# Reading a Mixed Site: Greasy Patches Among Charges

Let's begin with the chemical problem. Our target is a YceI family protein from Methylicorpusculum, and the sequence here may be one domain of it. The site offers two kinds of surface at once. There are greasy side chains: V39 on a strand, I70 and I72 in and beside a helix, I169 in another helix, L172 in a loop. Threaded among them are charges: K35, R73, R76 and K171 are positive, E41 and D75 negative. A binder must cover the grease without stranding a charge, its own or the target's.

Target sequence: MKKLLILMLLTASPLFAADWTLSSKESTFNFMSTKNAAVTELHTFQNISGEINGDKGKLNIDLASVETQIPIRNDRMKEHLFDTKQFPQATVELNLAPNVFESLQKAGSMTDLPVKANLGLHGMKKEISAKLRIIKLADNKFVASTLEPILLIPGDFGLEPGLKKLMEIAKLNSITNSVPVTFSLVFEKK

The binder is a 65-residue minibinder built from helices. The structures and the outcomes I describe all come from a prediction model; nobody has measured binding in an assay.

Starting binder sequence: MSVDDLSDDEAYEVFEQFHDEHPHGSPAAREILREVQQTRNPKQLKAVVKKHEGVLAEYIGRLKR

Here is the predicted structure of the unmutated complex.
Amino acid sequence: MKKLLILMLLTASPLFAADWTLSSKESTFNFMSTKNAAVTELHTFQNISGEINGDKGKLNIDLASVETQIPIRNDRMKEHLFDTKQFPQATVELNLAPNVFESLQKAGSMTDLPVKANLGLHGMKKEISAKLRIIKLADNKFVASTLEPILLIPGDFGLEPGLKKLMEIAKLNSITNSVPVTFSLVFEKK
Amino acid sequence: MSVDDLSDDEAYEVFEQFHDEHPHGSPAAREILREVQQTRNPKQLKAVVKKHEGVLAEYIGRLKR
Repeated sequence: MKKLLILMLLTASPLFAADWTLSSKESTFNFMSTKNAAVTELHTFQNISGEINGDKGKLNIDLASVETQIPIRNDRMKEHLFDTKQFPQATVELNLAPNVFESLQKAGSMTDLPVKANLGLHGMKKEISAKLRIIKLADNKFVASTLEPILLIPGDFGLEPGLKKLMEIAKLNSITNSVPVTFSLVFEKK
Repeated sequence: MSVDDLSDDEAYEVFEQFHDEHPHGSPAAREILREVQQTRNPKQLKAVVKKHEGVLAEYIGRLKR
């Protein structure tokens, strides 16, 4: 009697792109630092990717793409703050409300959406809260933007030693242990 | 103090203090920033500071204190 080997066709895994894919060229991701209690500077990450499948969103941030407008400071942040050799990416994972896309049927539709997301950074994971504004730009395109800045605490991710190292190198009296984050993320449908 | 007497880290401090105090950028501040943006290492940044030592003189002098 032949054993019927149920060979599940593993090639049935979809080669489909996500329902929505991040357009890195049209998206921005900012964070701010404040040094010596008075000097606030804007920094960006230049290389981000993301996808949405059903109600699940995922964002990957290449930490080596940090841009502070000063190349030597970029290198110092990668080496001493983010430790990008060991921790090359930050990750964001979230569940969208089940009906969010029902409110985004046509161009010009807008909804405001409180979210909770799991941020992975520097080998640590923590839940964060954000308020997003989502605007349908076209049948195949929407933007999700922070309605308010997200306030991150570097100490929650073990980043304080790296901040102290940066302060020593640059002879700073302080770097504020609260980091405002804003973004505008453009997603396209395949 | 001459720029030649500065360490690479001290030259960076000179630039950063100048940059922080000129956030809207005079033409000179924008030129210095543009040149710093082309540097790949601290030695090259120090060379930019030396090139502009007249503009940066106040900040070089602060390191004596």

The model can't place this starting binder on the target with any certainty, so at first we have no contacts to reason from. Each new design changes the best design so far, and we keep it only if it is predicted to do better. Try to guess each outcome before I give it.

## The end of helix 1 and the loop after it

Our first design makes one swap, D20N, near the end of helix 1. It is predicted to weaken binding, so the starting binder remains the best design so far. Neither version gets a reliable placement, so contacts can't explain the result. What we can say is that asparagine removes the negative charge but stays polar, which perhaps offers little to a greasy surface.

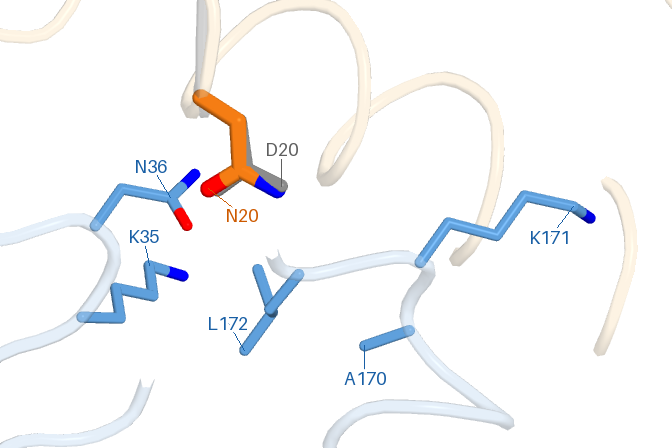
Close-up of D20N, with the old binder laid onto the new pose: old side chain gray, new one orange, and target residues K35, N36, A170, K171 and L172 blue. The close-ups each come from a single predicted structure, whose polar contacts are dashed; the discussion ignores those that don't recur across predictions.

The next design pairs D20M with P23M, the second swap sitting in the loop just past the helix. Together they are predicted to strengthen binding, and this becomes the best design so far. Now there are contacts to read. The binder's M20 rests against the target's K35, V39 and L172, while M23 lies against E41. A plausible reason is that methionine, long and uncharged, can cover V39 and L172 where aspartate could not. The two swaps arrive together, so we can't divide the credit.

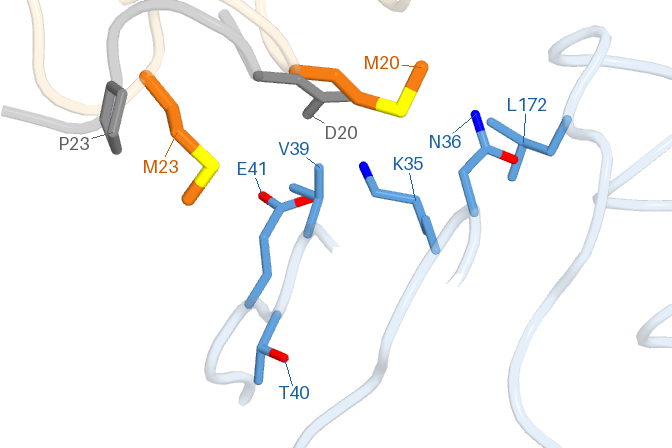
Close-up of D20M and P23M, with target residues K35, N36, V39, T40, E41 and L172.

Next come F15V, in the middle of helix 1, and M23R, in the loop. The pair is expected to help, and we carry both forward. The contacts are mixed. F15 had been sitting against the target's I70, and the smaller V15 only grazes it. R23 trades M23's contact with E41 for one with V39. Elsewhere on helix 1, D9 now meets I169, and Y12 reaches I70 and R73. Those extra contacts may outweigh what position 15 gives up, but that is an inference about the whole design, not about either swap.

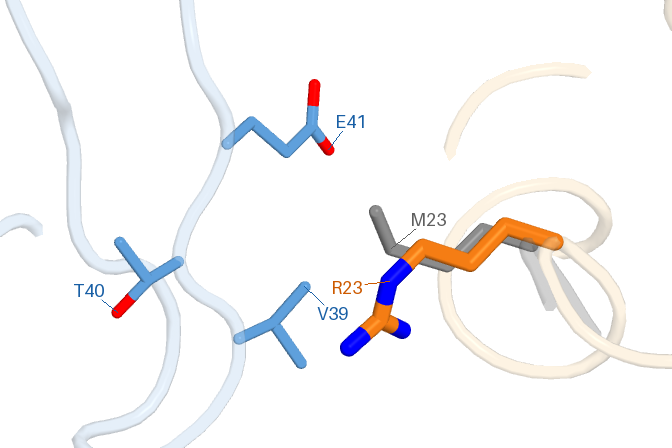
Close-up of M23R, with target residues V39, T40 and E41.

## Along helix 1, from I72 to E41

Now two more swaps on helix 1: D8L near its start and H19K near its end. This design is predicted to weaken binding by a wide margin, and we leave it behind. Before the change, D8 lightly touches the target's I72 and R76, while H19 hydrogen-bonds to E41 and also lies against I70. Afterward the model has no dependable placement. Lysine could in principle attract E41, but it lacks histidine's flat ring, which may matter beside I70. Losing D8's negative charge near R76 could also contribute, and this design can't separate the two.

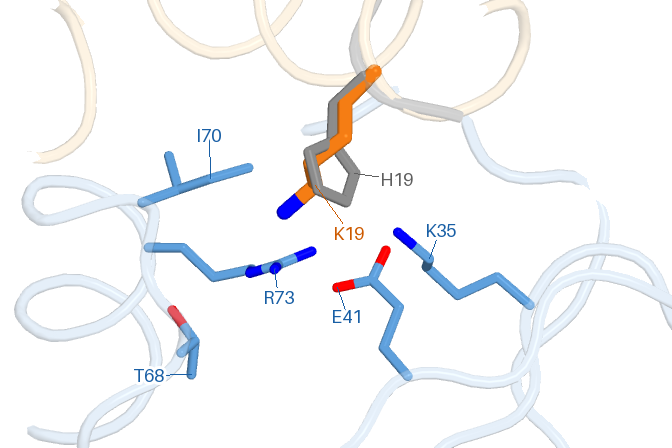
Close-up of H19K, with the variant laid onto the earlier design's pose and target residues K35, E41, T68, I70 and R73.

The following design takes R23M in the loop together with L33F on helix 2. It is predicted to diminish binding, so R23 and L33 stay. M23 moves from V39 back to E41, and position 33 has no lasting contact with the target either way. M20 gains N36, while H19 loses its packing against E41. These small exchanges don't really explain the result, and I would rather leave it open than invent a reason.

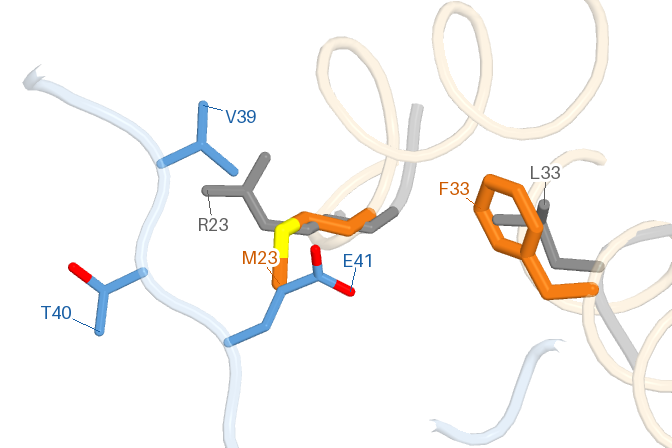
Close-up of R23M and L33F, with target residues V39, T40 and E41.

Three swaps come next: V15Y and E16M on helix 1, and R23M in the loop. As a set they are predicted to boost binding, and all three go into the best design so far. Y15 now lies firmly against the target's I70. E16 had formed salt bridges with K35 and R73, though it also sat near the like charge of E41; M16 gives up those bridges yet still covers R73 and A170. M23 touches both V39 and E41. There are costs too: D9 loses I169, Y12 loses I70, and E13 loses its salt bridge with K171. The larger aromatic surface on I70 may help pay for these, but no single swap has earned the credit.

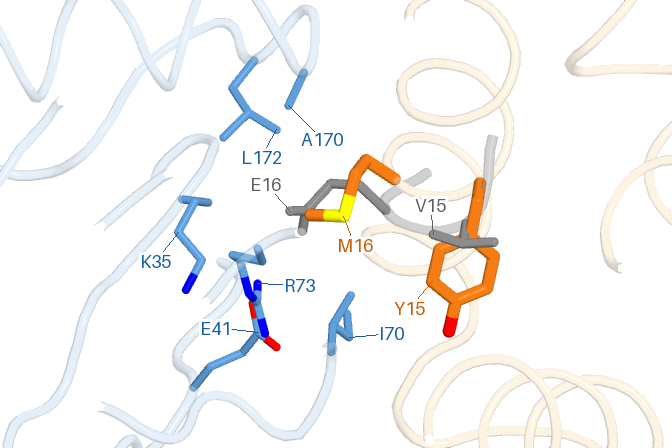
Close-up of E16M and V15Y, with target residues K35, E41, I70, R73, A170 and L172.

## The rim around I70 and I72

We move to the other helices with L33A on helix 2, R40M in the following loop, and L45F on helix 3. This combination is predicted to weaken binding severely, and none of it is kept. In the best design so far, L33 brushes Q69 and I70, R40 brushes I72 and D75, and L45 sits squarely against I72. With all three changed, the model loses its placement. One likely contributor is R40M, which removes a positive charge close to D75, but the other two swaps could be just as responsible.

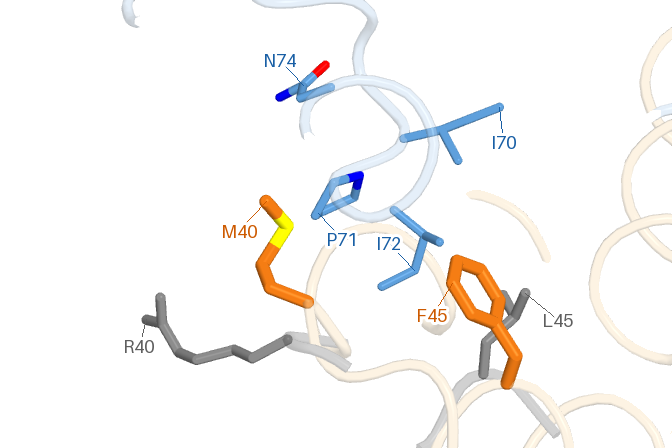
Close-up of R40M and L45F, with the variant laid onto the earlier design's pose and target residues I70, P71, I72 and N74.

Here is a design with Y15M on helix 1 and T39A in the loop after helix 2. Binding is predicted to fall sharply, so Y15 and T39 remain. This time we can still compare contacts. A39 grazes P71 and I72 just as T39 did, whereas M15 loses the steady contact that Y15 had with I70. M16 picks up I70, H19 picks up E41, and Q37 picks up Q69, yet the design still does far worse. The missing aromatic ring at position 15 is the natural suspect, though T39A is not cleared.

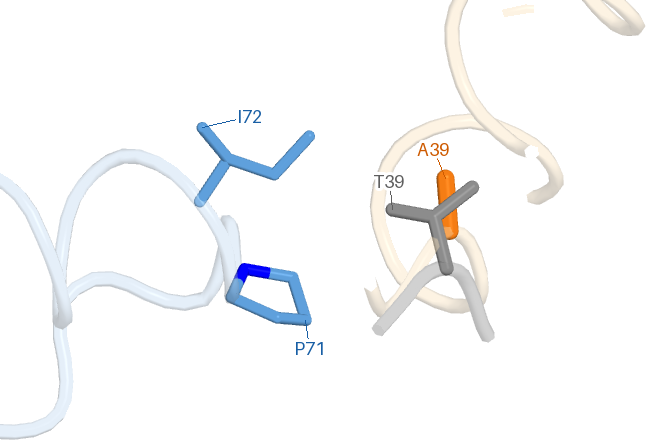
Close-up of T39A, with target residues P71 and I72.

Now H19Y and M20D on helix 1, again with T39A in the loop. The trio is expected to hurt binding badly, and the best design so far is unchanged. H19 had its hydrogen bond to E41 and its contact with I70; M20 had K35, V39 and L172. After the swaps there is no trustworthy placement. Aspartate could attract K35, but its short, charged side chain is a poor cover for V39 and L172, so M20D may well contribute. The histidine change remains tangled up with it.

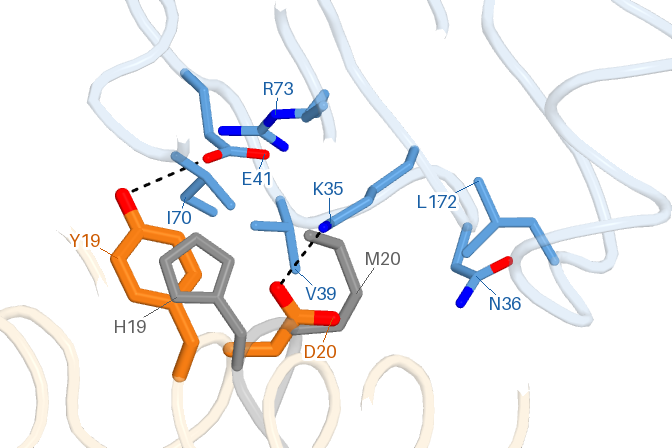
Close-up of M20D and H19Y, with target residues K35, N36, V39, E41, I70, R73 and L172.

Two helix 1 swaps follow: Y12R and M20W. The design is predicted to lose a great deal of binding, and we set it aside. Y12 had covered the target's I72, R73, I169 and A170, and M20 had kept its place against K35, V39 and L172. The model can't settle the new version. Arginine at position 12 would put a positive charge near R73, which is one possible reason. Tryptophan is greasy but much bulkier than methionine, so it may not suit the same space.

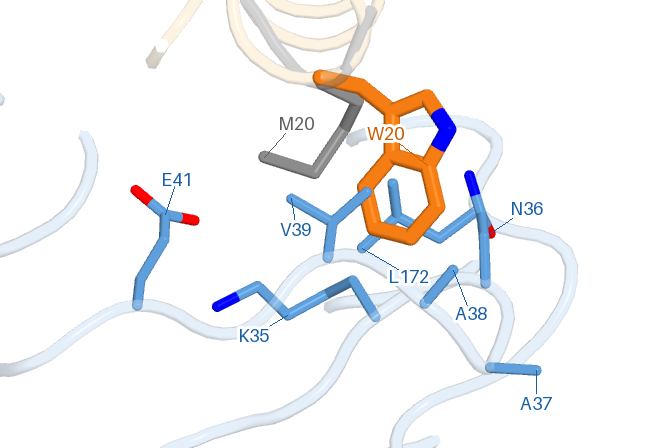
Close-up of M20W, with the variant laid onto the earlier design's pose and target residues K35, N36, A37, A38, V39, E41 and L172.

## Helix 2 beside Q69, and back to I72

This design makes a single swap, L33F on helix 2. It is predicted to strengthen binding, and F33 joins the best design so far. Because it is alone, the swap itself gets the credit in this background. L33 only skimmed the target's Q69 and I70; F33 makes fuller contact with both. The larger aromatic side chain probably covers more of I70. Recall that the same swap did not help earlier, alongside R23M, when positions 15 and 16 were different. Context matters.

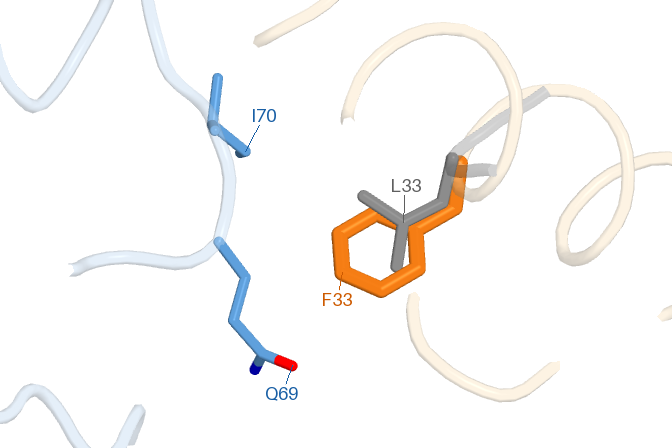
Close-up of L33F, with target residues Q69 and I70.

Next, M20L on helix 1 and L45S on helix 3. Binding is predicted to drop heavily, and both original residues stay. M20 had its contacts with K35, V39 and L172, and L45 had I72; the new version has no secure placement. Serine is small and polar, so it probably can't replace leucine against I72. Leucine at position 20 is still greasy, but it is shorter than methionine, and we can't tell how much that costs.

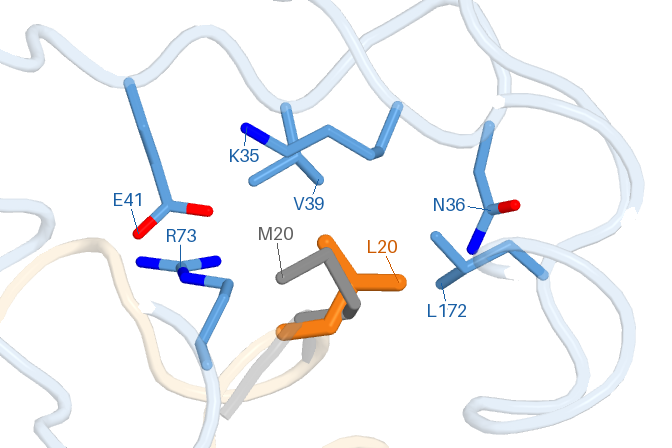
Close-up of M20L, with the variant laid onto the earlier design's pose and target residues K35, N36, V39, E41, R73 and L172.

Consider Y12V and E13P on helix 1 with R40E in the loop after helix 2. The set is predicted to weaken binding drastically, so we don't carry it on. Y12 had covered I72, R73, I169 and A170, E13 had lain against K171, and R40 had brushed I72 and D75. The placement is gone afterward. Proline tends to disrupt a helix, which could disturb all of helix 1. Y12V and R40E may add to the damage, but we can't apportion it.

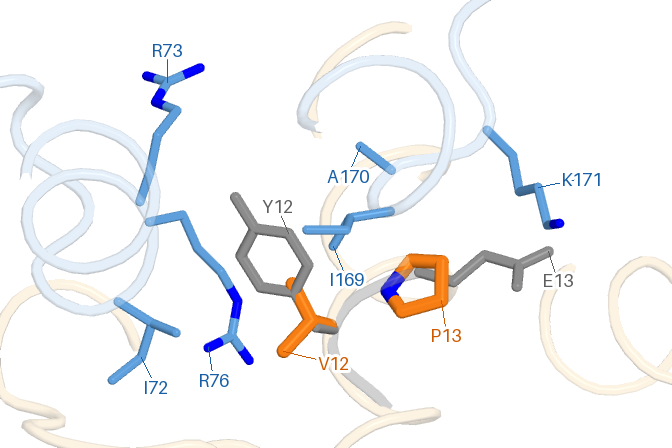
Close-up of Y12V and E13P, with the variant laid onto the earlier design's pose and target residues I72, R73, R76, I169, A170 and K171.

The next design combines M20Y on helix 1, Q37F on helix 2 and L45V on helix 3. It is expected to hurt binding substantially, and the best design so far holds. M20 and L45 had the contacts we already know, and Q37 lightly touched Q69 and P71. None can be followed into the new version, which the model can't place. Tyrosine is bulkier and more rigid than methionine, and that may be a poor exchange near K35, V39 and L172. The other two swaps blur the reading.

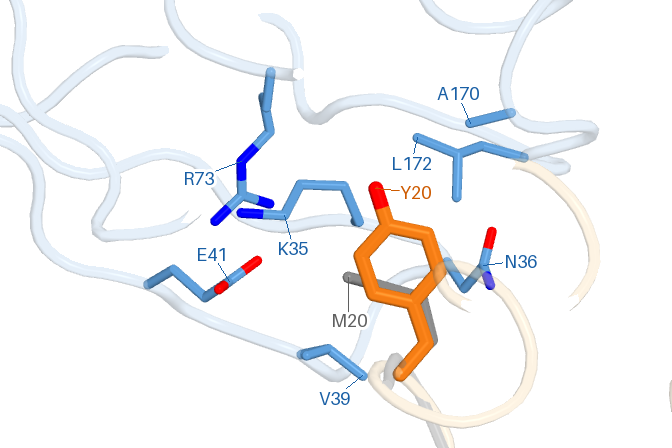
Close-up of M20Y, with the variant laid onto the earlier design's pose and target residues K35, N36, V39, E41, R73, A170 and L172.

And now two neighbors in the loop after helix 2: R40Q and N41F. Together they are predicted to diminish binding greatly, and neither is kept. R40 had only light contact with I72 and D75, and N41 only light contact with I72, so the old contacts look too modest to account for so large a loss. Removing arginine's positive charge near D75 may be part of it, but the rest stays unexplained.

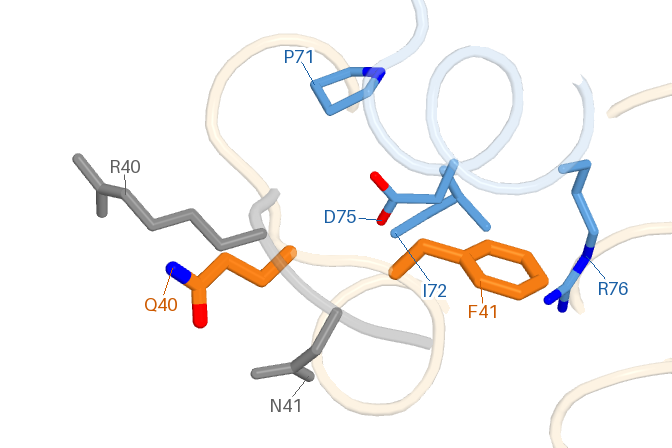
Close-up of N41F and R40Q, with the variant laid onto the earlier design's pose and target residues P71, I72, D75 and R76.

## The whole interface

The best design overall is the one that added L33F. It differs from the starting binder by F15Y, E16M, D20M, P23M and L33F, and it is predicted to bind far better. The model now places it with confidence.

Final binder sequence: MSVDDLSDDEAYEVYMQFHMEHMHGSPAAREIFREVQQTRNPKQLKAVVKKHEGVLAEYIGRLKR

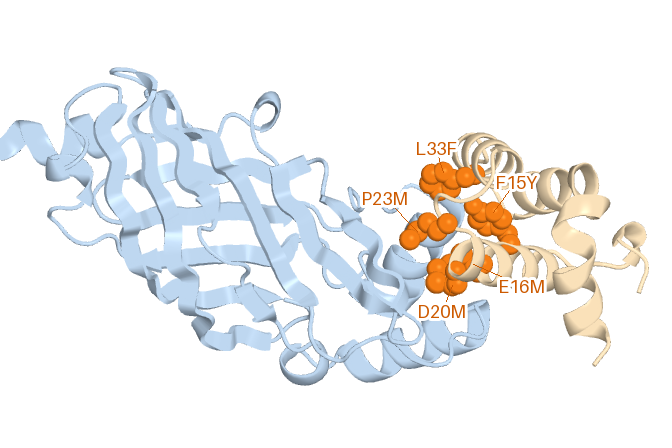
The whole final complex, with the target pale blue, the binder pale orange, and the side chains that differ from the start shown as orange spheres.

## What this target wants from a binder

The predictions favor a helix 1 that does most of the work. At position 20 they favor methionine against K35, V39 and L172. Aspartate and asparagine fare poorly there, and tryptophan, leucine and tyrosine appear only in designs that fail alongside other swaps, so the case against those three is suggestive.

Around I70, aromatic residues look useful. F33 has the clearest support, because it helps when swapped in alone. Y15 is favored too, with more doubt: its gain came in company, and an earlier swap from phenylalanine to valine belonged to a design that improved. Y12 covers I72, R73, I169 and A170, and both designs that replace it do far worse, each with other changes.

Keep the polar partners that fit. In the final model, D9 forms a salt bridge with R76, the side chain of Q17 hydrogen-bonds to the backbone of A170 and K171, and H19 hydrogen-bonds to E41 while touching I70. Replacing H19 with lysine or tyrosine coincides with large losses, though never alone. M16 suggests that a salt bridge can be given up when greasy contact remains, but that swap was also part of a set.

At the rim, the predictions favor leucine at position 45 against I72, and arginine at position 40 near D75. Every design that changes either one does far worse, always with other swaps present. The loop at position 23 is more forgiving: methionine and arginine both appear in designs that improve.

So avoid charged or small polar side chains over the greasy patches, a positive charge beside R73, and proline within helix 1. Treat these as leads from a model, and where swaps traveled together, test them one at a time.